The surface this nanobody covers on its target, a DUF305 domain-containing protein, is largely helical, with leucine, isoleucine and alanine side chains set among lysines, arginines and acidic residues. All structures and binding effects described here are computed predictions, and none has been measured.

The target sequence is: MSAKTILITTALSILLAGPLAAQEMKGHDHSAMQTGGSPSTKGFEDANAKMHKDMAIDYSGDPDVDFVRSMIPHHQGAIDMARVELEHGKDPELRKLAEAVIKAQEAEIAEMQAWLKARGK

The starting nanobody is: QVQLVESGGGMVQPGGSLRLSCAASGFIFRYYQMSWVRRAPGKGPEWVSDISFDGDETWYADSVKGRFTISRDNAKNTLYLQMNSLKPEDTALYYCARVDYDSDGNDYHWGQGTQVTVSS

This is the structural model for those sequences.
């Protein structure tokens, strides 16, 4: 485990290997009580919580940089919610929309990351 | 639990080819963008290639364009990297990674890696 985790700490061209954030359940979950506890509700709440955390960036004061750095986690949040729909949703048209959301947001994240990379940011 | 298991590494001569595989489990593979990353001895990680969740779009580092091909089989939960025209500088430990971006920049779940050695 530690050898793989050590390799994760080194920088990547896309952005950043995280520590293993799949910390296993701690045996209690205030979110489940507040949300009613269904798997889809938990999925949406987890996506929303992660997006809020990740969008809380330190603004540089450069609006182009701050836009890109904010929009990457925003787009990831949209992808995460689309995955919840694909995992639990039943409406064929909404499931198709969710796939389209993932496809478009992946491409835009790649574009925004390339923009940052080109400017040393 | 997310698990990614790379295989297919080995020793080859310059100009040779290898095909790497990554078996994925513990998550719904077809919903995630996937990546190959490599780490050469004494160096930091280098991004190699990405593939969209559905396989329709691919991206490559300049150092591997035209020589490497990323692909996926969503029915088999498997990611691939076809490596052709291998060079000594391709010698590295190759990792399969699931891409999830976060504010900490540590948004990959990683496999154990598979060694590729291109001997001159």

Residues are numbered sequentially along each chain, not by an antibody convention. In the starting model, the binder's CDR1 loop lies against target Arg83, Leu86 and Glu87, and CDR2 follows the target helix from Glu99 to Ala110. CDR3 reaches a patch that includes target Lys50, Asp54, Gln76 and Ile109. Each step edits the current lead, meaning the best design so far, and is judged against it.

Step 1 applies Y101T+D102E to CDR3. Binder Tyr101 packs against target Ile72, Ile109 and Gln113 and hydrogen-bonds through its backbone to Lys50 and Gln76, while binder Asp102 grazes target Lys50 and Asp54. Carrying both edits, the binder is predicted to bind less well than the starting design, which remains the lead. The variant has no reliable placement on the target. Threonine may be too short to replace the ring, but the two edits cannot be judged separately.

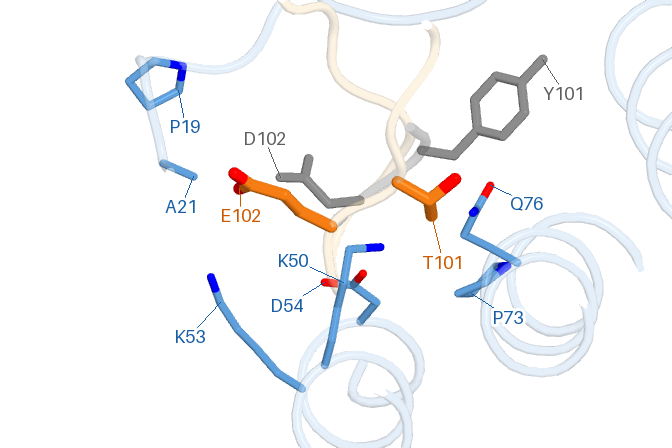
Y101T+D102E is laid onto the earlier pose near target Lys50, Asp54 and Gln76, with old side chains in gray, new ones in orange and target residues in blue. In every panel, a dashed line is a polar contact in that particular model; a bond that most other predictions lack is treated as absent in the text.

Step 2 makes F53N in CDR2. Binder Phe53 rests against target Glu99, Ile102, Lys103 and Glu106, with a backbone hydrogen bond to Glu106. Applied to the current lead, F53N is predicted to be detrimental to binding, and it is dropped. The model settles on no clear binding mode. A small polar amide probably cannot cover the isoleucine and the aliphatic stems of its charged neighbours as a phenyl ring does.

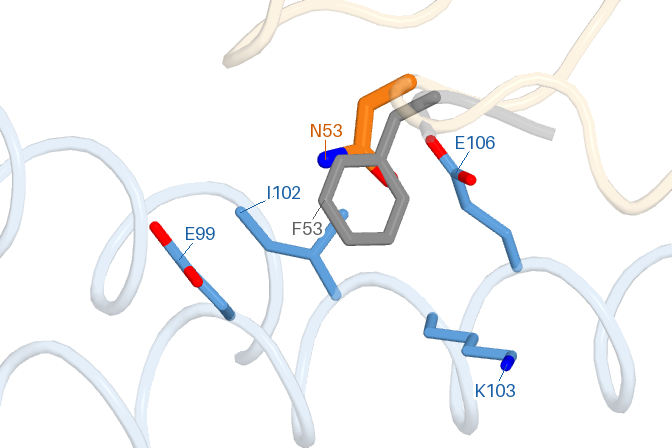
F53N is shown with target Glu99, Ile102, Lys103 and Glu106.

Step 3 is Y31Q+S103D. Binder Tyr31 lies against target Arg83 and Leu86, hydrogen-bonding to the Leu86 backbone and, through its own backbone, to Arg83. Binder Ser103 contacts target Asp54. The predicted effect on binding, judged against the current lead, is a reduction, so neither edit is kept. The new contacts are too uncertain to read. Loss of the ring and an added negative charge beside target Asp54 are both plausible causes.

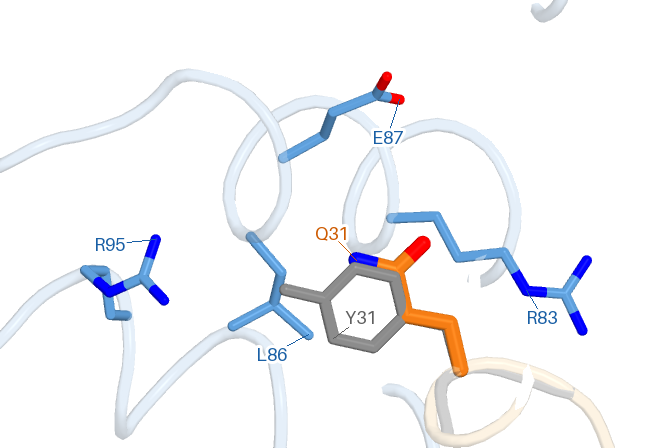
Y31Q is laid onto the earlier pose beside target Arg83, Leu86, Glu87 and Arg95.

Step 4 introduces E57N+S103A. Binder Glu57, in CDR2, has no consistent target contact, and binder Ser103, in CDR3, sits against target Asp54. With these edits, the binder is improved in predicted binding and becomes the current lead. The pose shifts: Ala103 keeps the contact with target Asp54, Asn57 brushes target Lys103, and binder Asp56 gains packing against that lysine. Shedding a charge may help the acidic CDR2 loop settle, or a methyl group may fit position 103 better, but neither edit is tested alone.

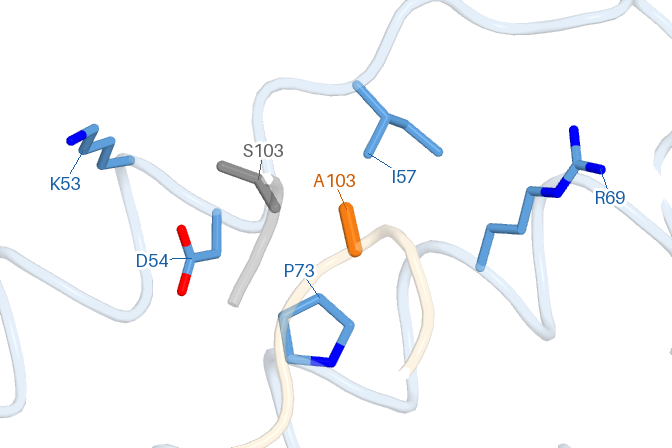
S103A is shown among target Lys53, Asp54, Ile57, Arg69 and Pro73.

Step 5 makes Q33D in CDR1, where binder Gln33 leans on target Glu106. In this binder, the edit is predicted to be strongly detrimental to binding, and the lead stands. No dependable pose emerges. The likely cause is charge repulsion, since a neutral amide beside a target glutamate becomes a carboxylate.

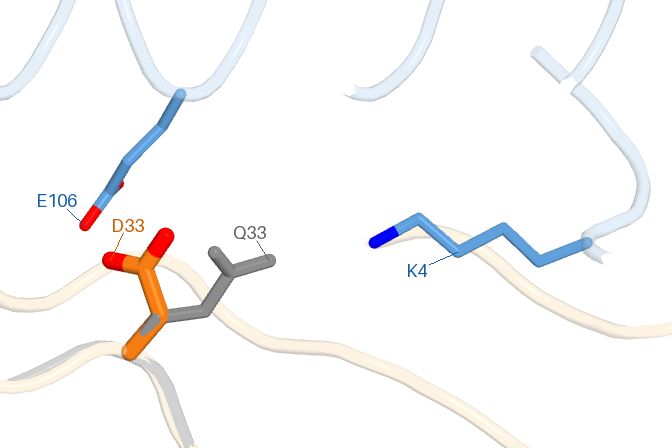
Q33D is laid onto the earlier pose near target Lys4 and Glu106.

Step 6 applies Y31E+W59M. Binder Tyr31 now packs against target Glu87 as well as Arg83 and Leu86, and binder Trp59 covers target Ala110. The computed effect relative to the current lead is weaker binding, and the pair is set aside. In a shifted pose, Glu31 keeps the backbone hydrogen bond to target Arg83 but loses Leu86 and brings its charge close to Glu87. Met59 only skims target Ala110, and binder Gln33 comes away from target Glu106. Repulsion and reduced packing probably both contribute.

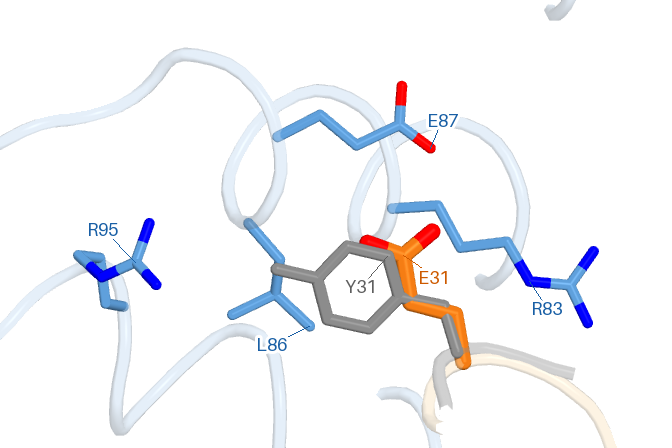
Y31E is shown with target Arg83, Leu86, Glu87 and Arg95.

Step 7 makes D102S in CDR3, where binder Asp102 lightly touches target Asp54. Carrying D102S, the binder is predicted to bind better than the current lead and replaces it. Ser102 makes only glancing contact with target Asp54 and Ile72, but the pose moves so that binder Ala103 packs against target Arg69 and binder Asp104 forms a salt bridge with it. Binder Tyr101 gives up its backbone hydrogen bond to target Lys50 and its packing against Ile72 and Gln76. Removing a negative charge near target Asp54 plausibly lets the loop sit more favourably.

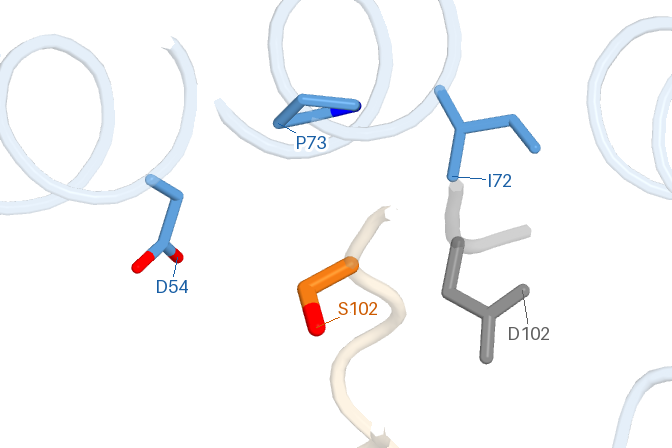
D102S is shown with target Asp54, Ile72 and Pro73.

Step 8 is Y31K+H109V. Binder Tyr31 packs and hydrogen-bonds with target Arg83 and Leu86, whereas binder His109, in CDR3, makes no lasting contact. Applied to the current lead, the pair is predicted to be highly detrimental to binding and is discarded. The complex cannot be modelled with confidence. Lysine removes the ring and would put a positive charge beside target Arg83, though an effect of the valine on loop shape cannot be excluded.

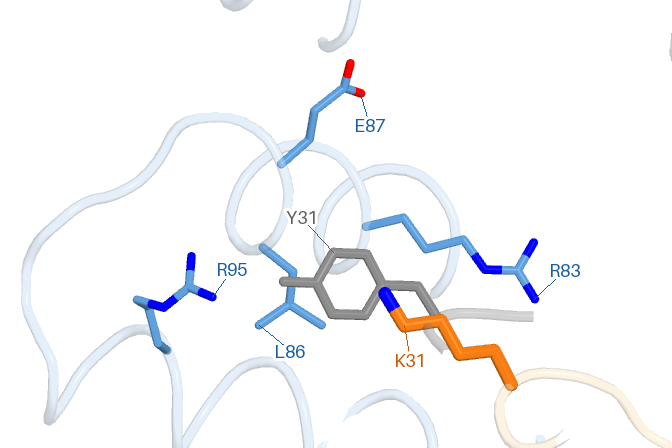
Y31K is shown beside target Arg83, Leu86, Glu87 and Arg95.

Step 9 introduces F53W+Y101K. Binder Phe53 sits on the patch around target Ile102, and binder Tyr101 meets target Ile109 and Gln113 while its backbone bonds to Gln76. The expected effect on binding, against the current lead, is a large reduction, and the lead is unchanged. No trustworthy contacts can be assigned. Tryptophan may be too bulky for its site, and lysine may be a poor partner for target Ile109.

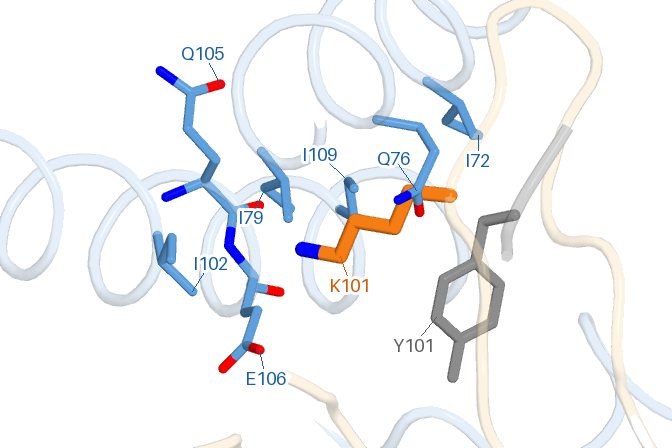
Y101K is laid onto the earlier pose among target Ile72, Gln76, Ile79, Glu106 and Ile109.

Step 10 applies Y31V+F53W, changing the binder rings that lie on target Arg83 and Leu86 and around target Ile102. With this pair, the binder is severely impaired in predicted binding relative to the current lead, so both edits are dropped. Its position on the target is unresolved. Valine lacks the reach and hydroxyl of tyrosine, which could explain the loss whether or not the tryptophan fits.

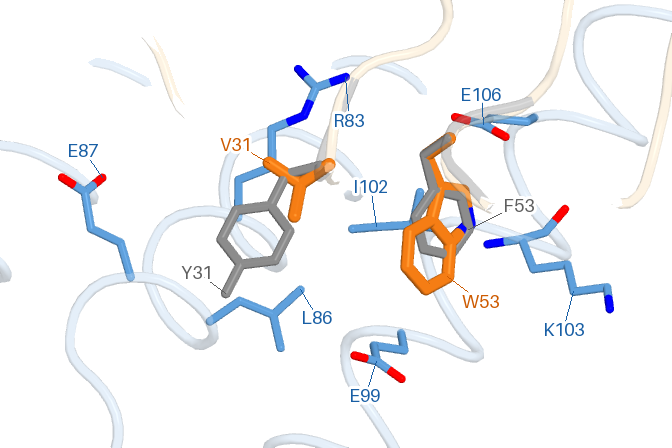
Y31V+F53W is laid onto the earlier pose near target Arg83, Leu86, Ile102 and Glu106.

Step 11 is Y31V+Q33M, both in CDR1. Binder Tyr31 engages target Arg83 and Leu86, and binder Gln33 rests on target Glu106. These edits are predicted to be very damaging to the current lead's binding and are not retained. The model offers no firm pose. The valine shared with the previous step is a reasonable suspect, although losing a polar amide beside target Glu106 may also matter.

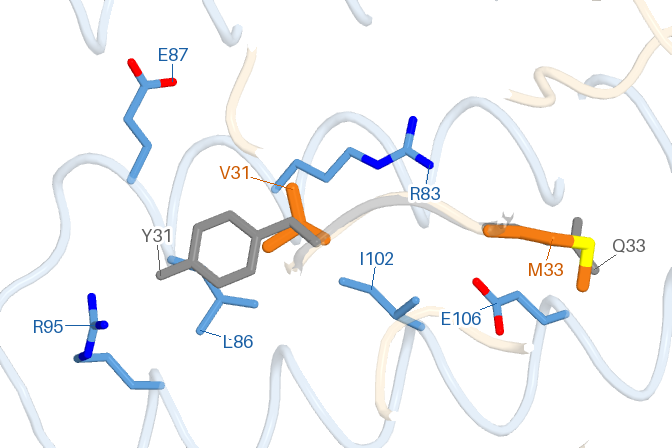
Y31V+Q33M is shown with target Arg83, Leu86, Ile102 and Glu106.

Step 12 makes Y101L, replacing the binder ring that lies against target Ile109 and Gln113. Judged against the current lead, the modelled effect on binding is a large reduction, and tyrosine stays. The variant finds no convincing placement. Because this edit stands alone, it suggests that hydrophobicity is insufficient here and that the length, flat face or hydroxyl of tyrosine matters.

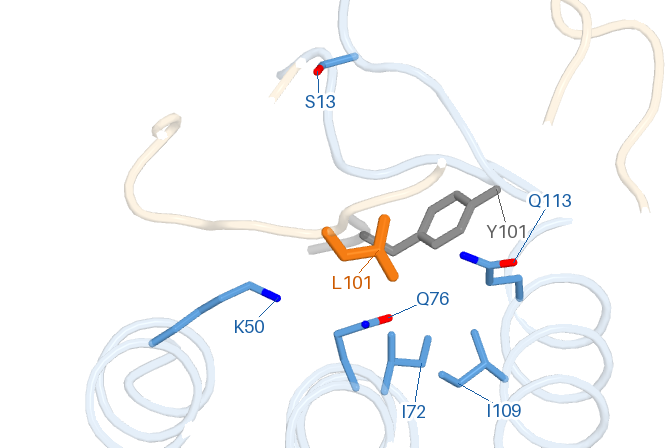
Y101L is shown among target Lys50, Ile72, Gln76, Ile109 and Gln113.

Step 13 introduces Y32K+A103L. Binder Tyr32 packs against target Arg83, and binder Ala103 against target Arg69. Carrying both edits, the binder is predicted to bind far less well than the current lead, which stays in place. The bound arrangement is uncertain. Lysine could be repelled by target Arg83, and leucine could crowd a site that accommodates serine or alanine.

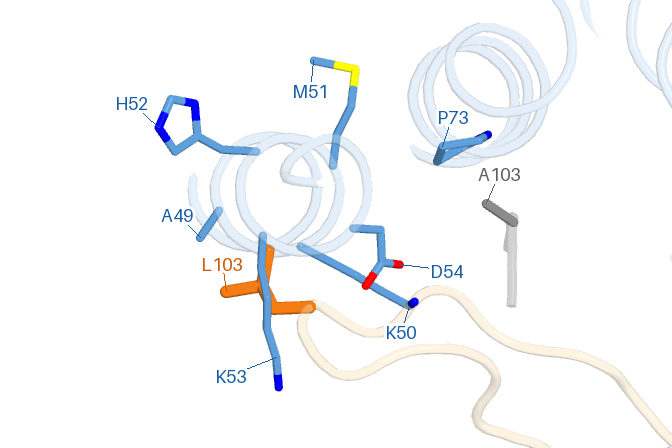
A103L is laid onto the earlier pose near target Lys50, Lys53, Asp54 and Pro73.

Step 14 makes F53R, at the binder ring that contacts target Glu99, Ile102, Lys103 and Glu106. Applied to the current lead, it is predicted to be strongly detrimental to binding and is dropped. There is no reliable pose to inspect. Although arginine could in principle pair with either glutamate, this result and F53N together suggest that the site favours nonpolar packing.

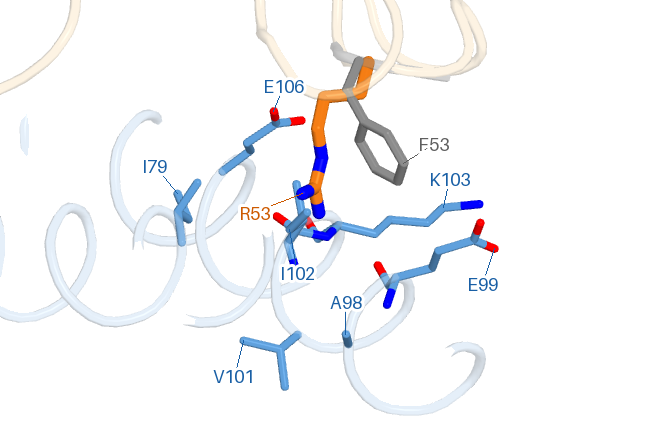
F53R is laid onto the earlier pose among target Glu99, Ile102, Lys103 and Glu106.

Step 15 applies Y31V+F53Y. Binder Tyr31 holds target Arg83 and Leu86, while binder Phe53 covers target Ile102 and its neighbours. The predicted effect is a steep fall in binding from the current lead, and neither edit carries forward. The new contacts cannot be established. Every pair containing Y31V fares similarly, so this says little about the added hydroxyl at binder position 53.

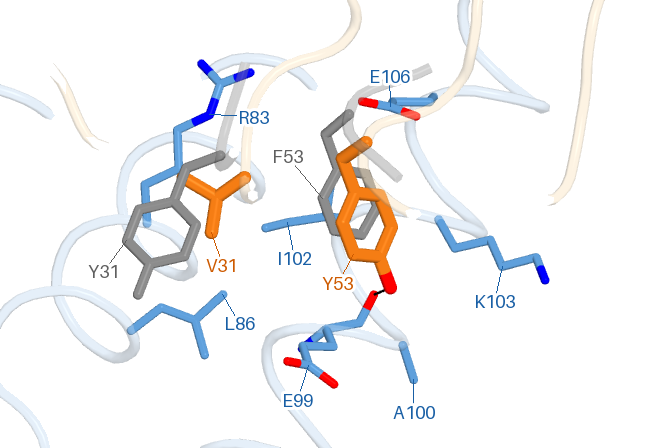
Y31V+F53Y is shown with target Arg83, Leu86, Glu99, Ile102, Lys103 and Glu106.

Step 16 is D50R+Y108F. Binder Asp50, in CDR2, has no stable target contact, and binder Tyr108, in CDR3, grazes target Ser13. With these edits, the binder is impaired in computed binding, and the current lead is retained. Arg50 brushes target Ala110, and Phe108 packs against target Ile14 and Ala17. The pose also shifts, bringing binder Arg30 near the like-charged target Arg95 and separating binder Ala103 and Asp104 from target Arg69. Those costs appear to outweigh the new packing.

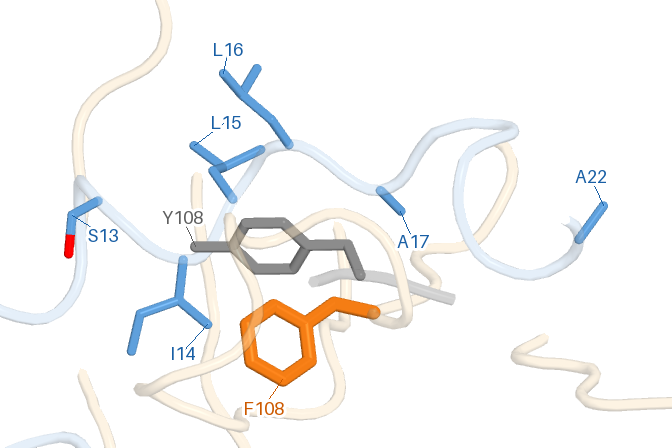
Y108F is shown with target Ser13, Ile14, Leu16 and Ala17.

Step 17 introduces Y32W+N106P. Binder Tyr32 lies against target Arg83, and binder Asn106, in CDR3, just reaches target Gln113. Applied to the current lead, the pair is predicted to be highly beneficial for binding, and both edits are kept. Trp32 and Pro106 retain the same partners, while a shift in pose adds packing between binder Tyr31 and target Glu87. These contacts alone do not explain so large a gain. The indole may offer the arginine a broader face, and proline may stiffen CDR3, but their contributions are not separated.

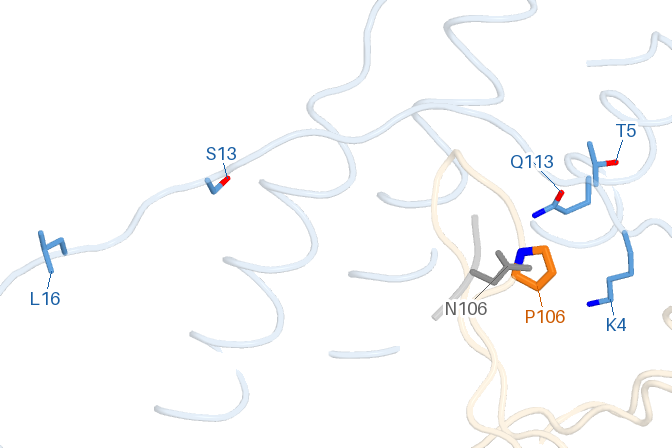
N106P is shown with target Lys4, Thr5, Ser13, Leu16 and Gln113.

The best design overall carries Y32W+E57N+D102S+S103A+N106P. It is predicted to bind far better than the start, with moderate confidence in the modelled interface.

Its sequence is: QVQLVESGGGMVQPGGSLRLSCAASGFIFRYWQMSWVRRAPGKGPEWVSDISFDGDNTWYADSVKGRFTISRDNAKNTLYLQMNSLKPEDTALYYCARVDYSADGPDYHWGQGTQVTVSS

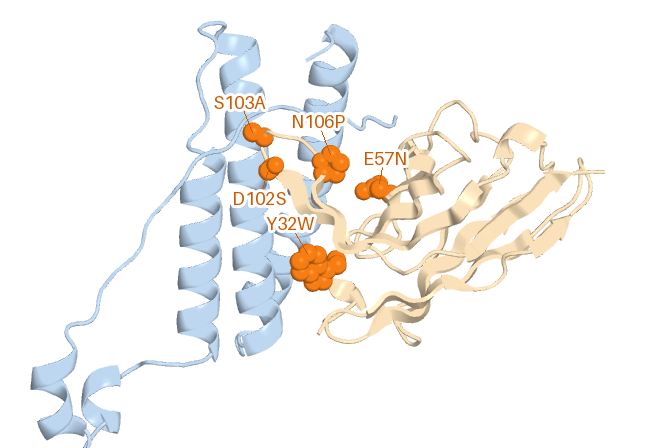
The whole final complex shows the target in pale blue and the binder in pale orange, with side chains that differ from the start as orange spheres.

The predictions favour a binder that lays aromatic side chains along this target's helices. Binder Tyr31 covers target Arg83, Leu86 and Glu87, binder Phe53 sits around target Ile102, and binder Tyr101 meets target Ile109 and Gln113. Single edits support keeping Phe53 and Tyr101, while the case for Tyr31 is consistent but rests on paired edits. Binder Trp32 on target Arg83 and binder Trp59 on target Met1 and Ala110 extend the packing, and binder Asp54 and Asp56 supply salt bridges to target Lys103.

In CDR3, the models prefer small, uncharged residues near target Asp54 and Arg69, most clearly serine at binder position 102. Alanine at 103 is supported only together with binder Asn57, and proline at 106 only together with binder Trp32. The predictions argue against trading the central rings for polar, charged or smaller aliphatic side chains, and against an acid at binder position 33 beside target Glu106. More tentatively, they disfavour bulk at binder position 103, acids beside target Asp54 or Glu87, and positive charges beside target Arg83.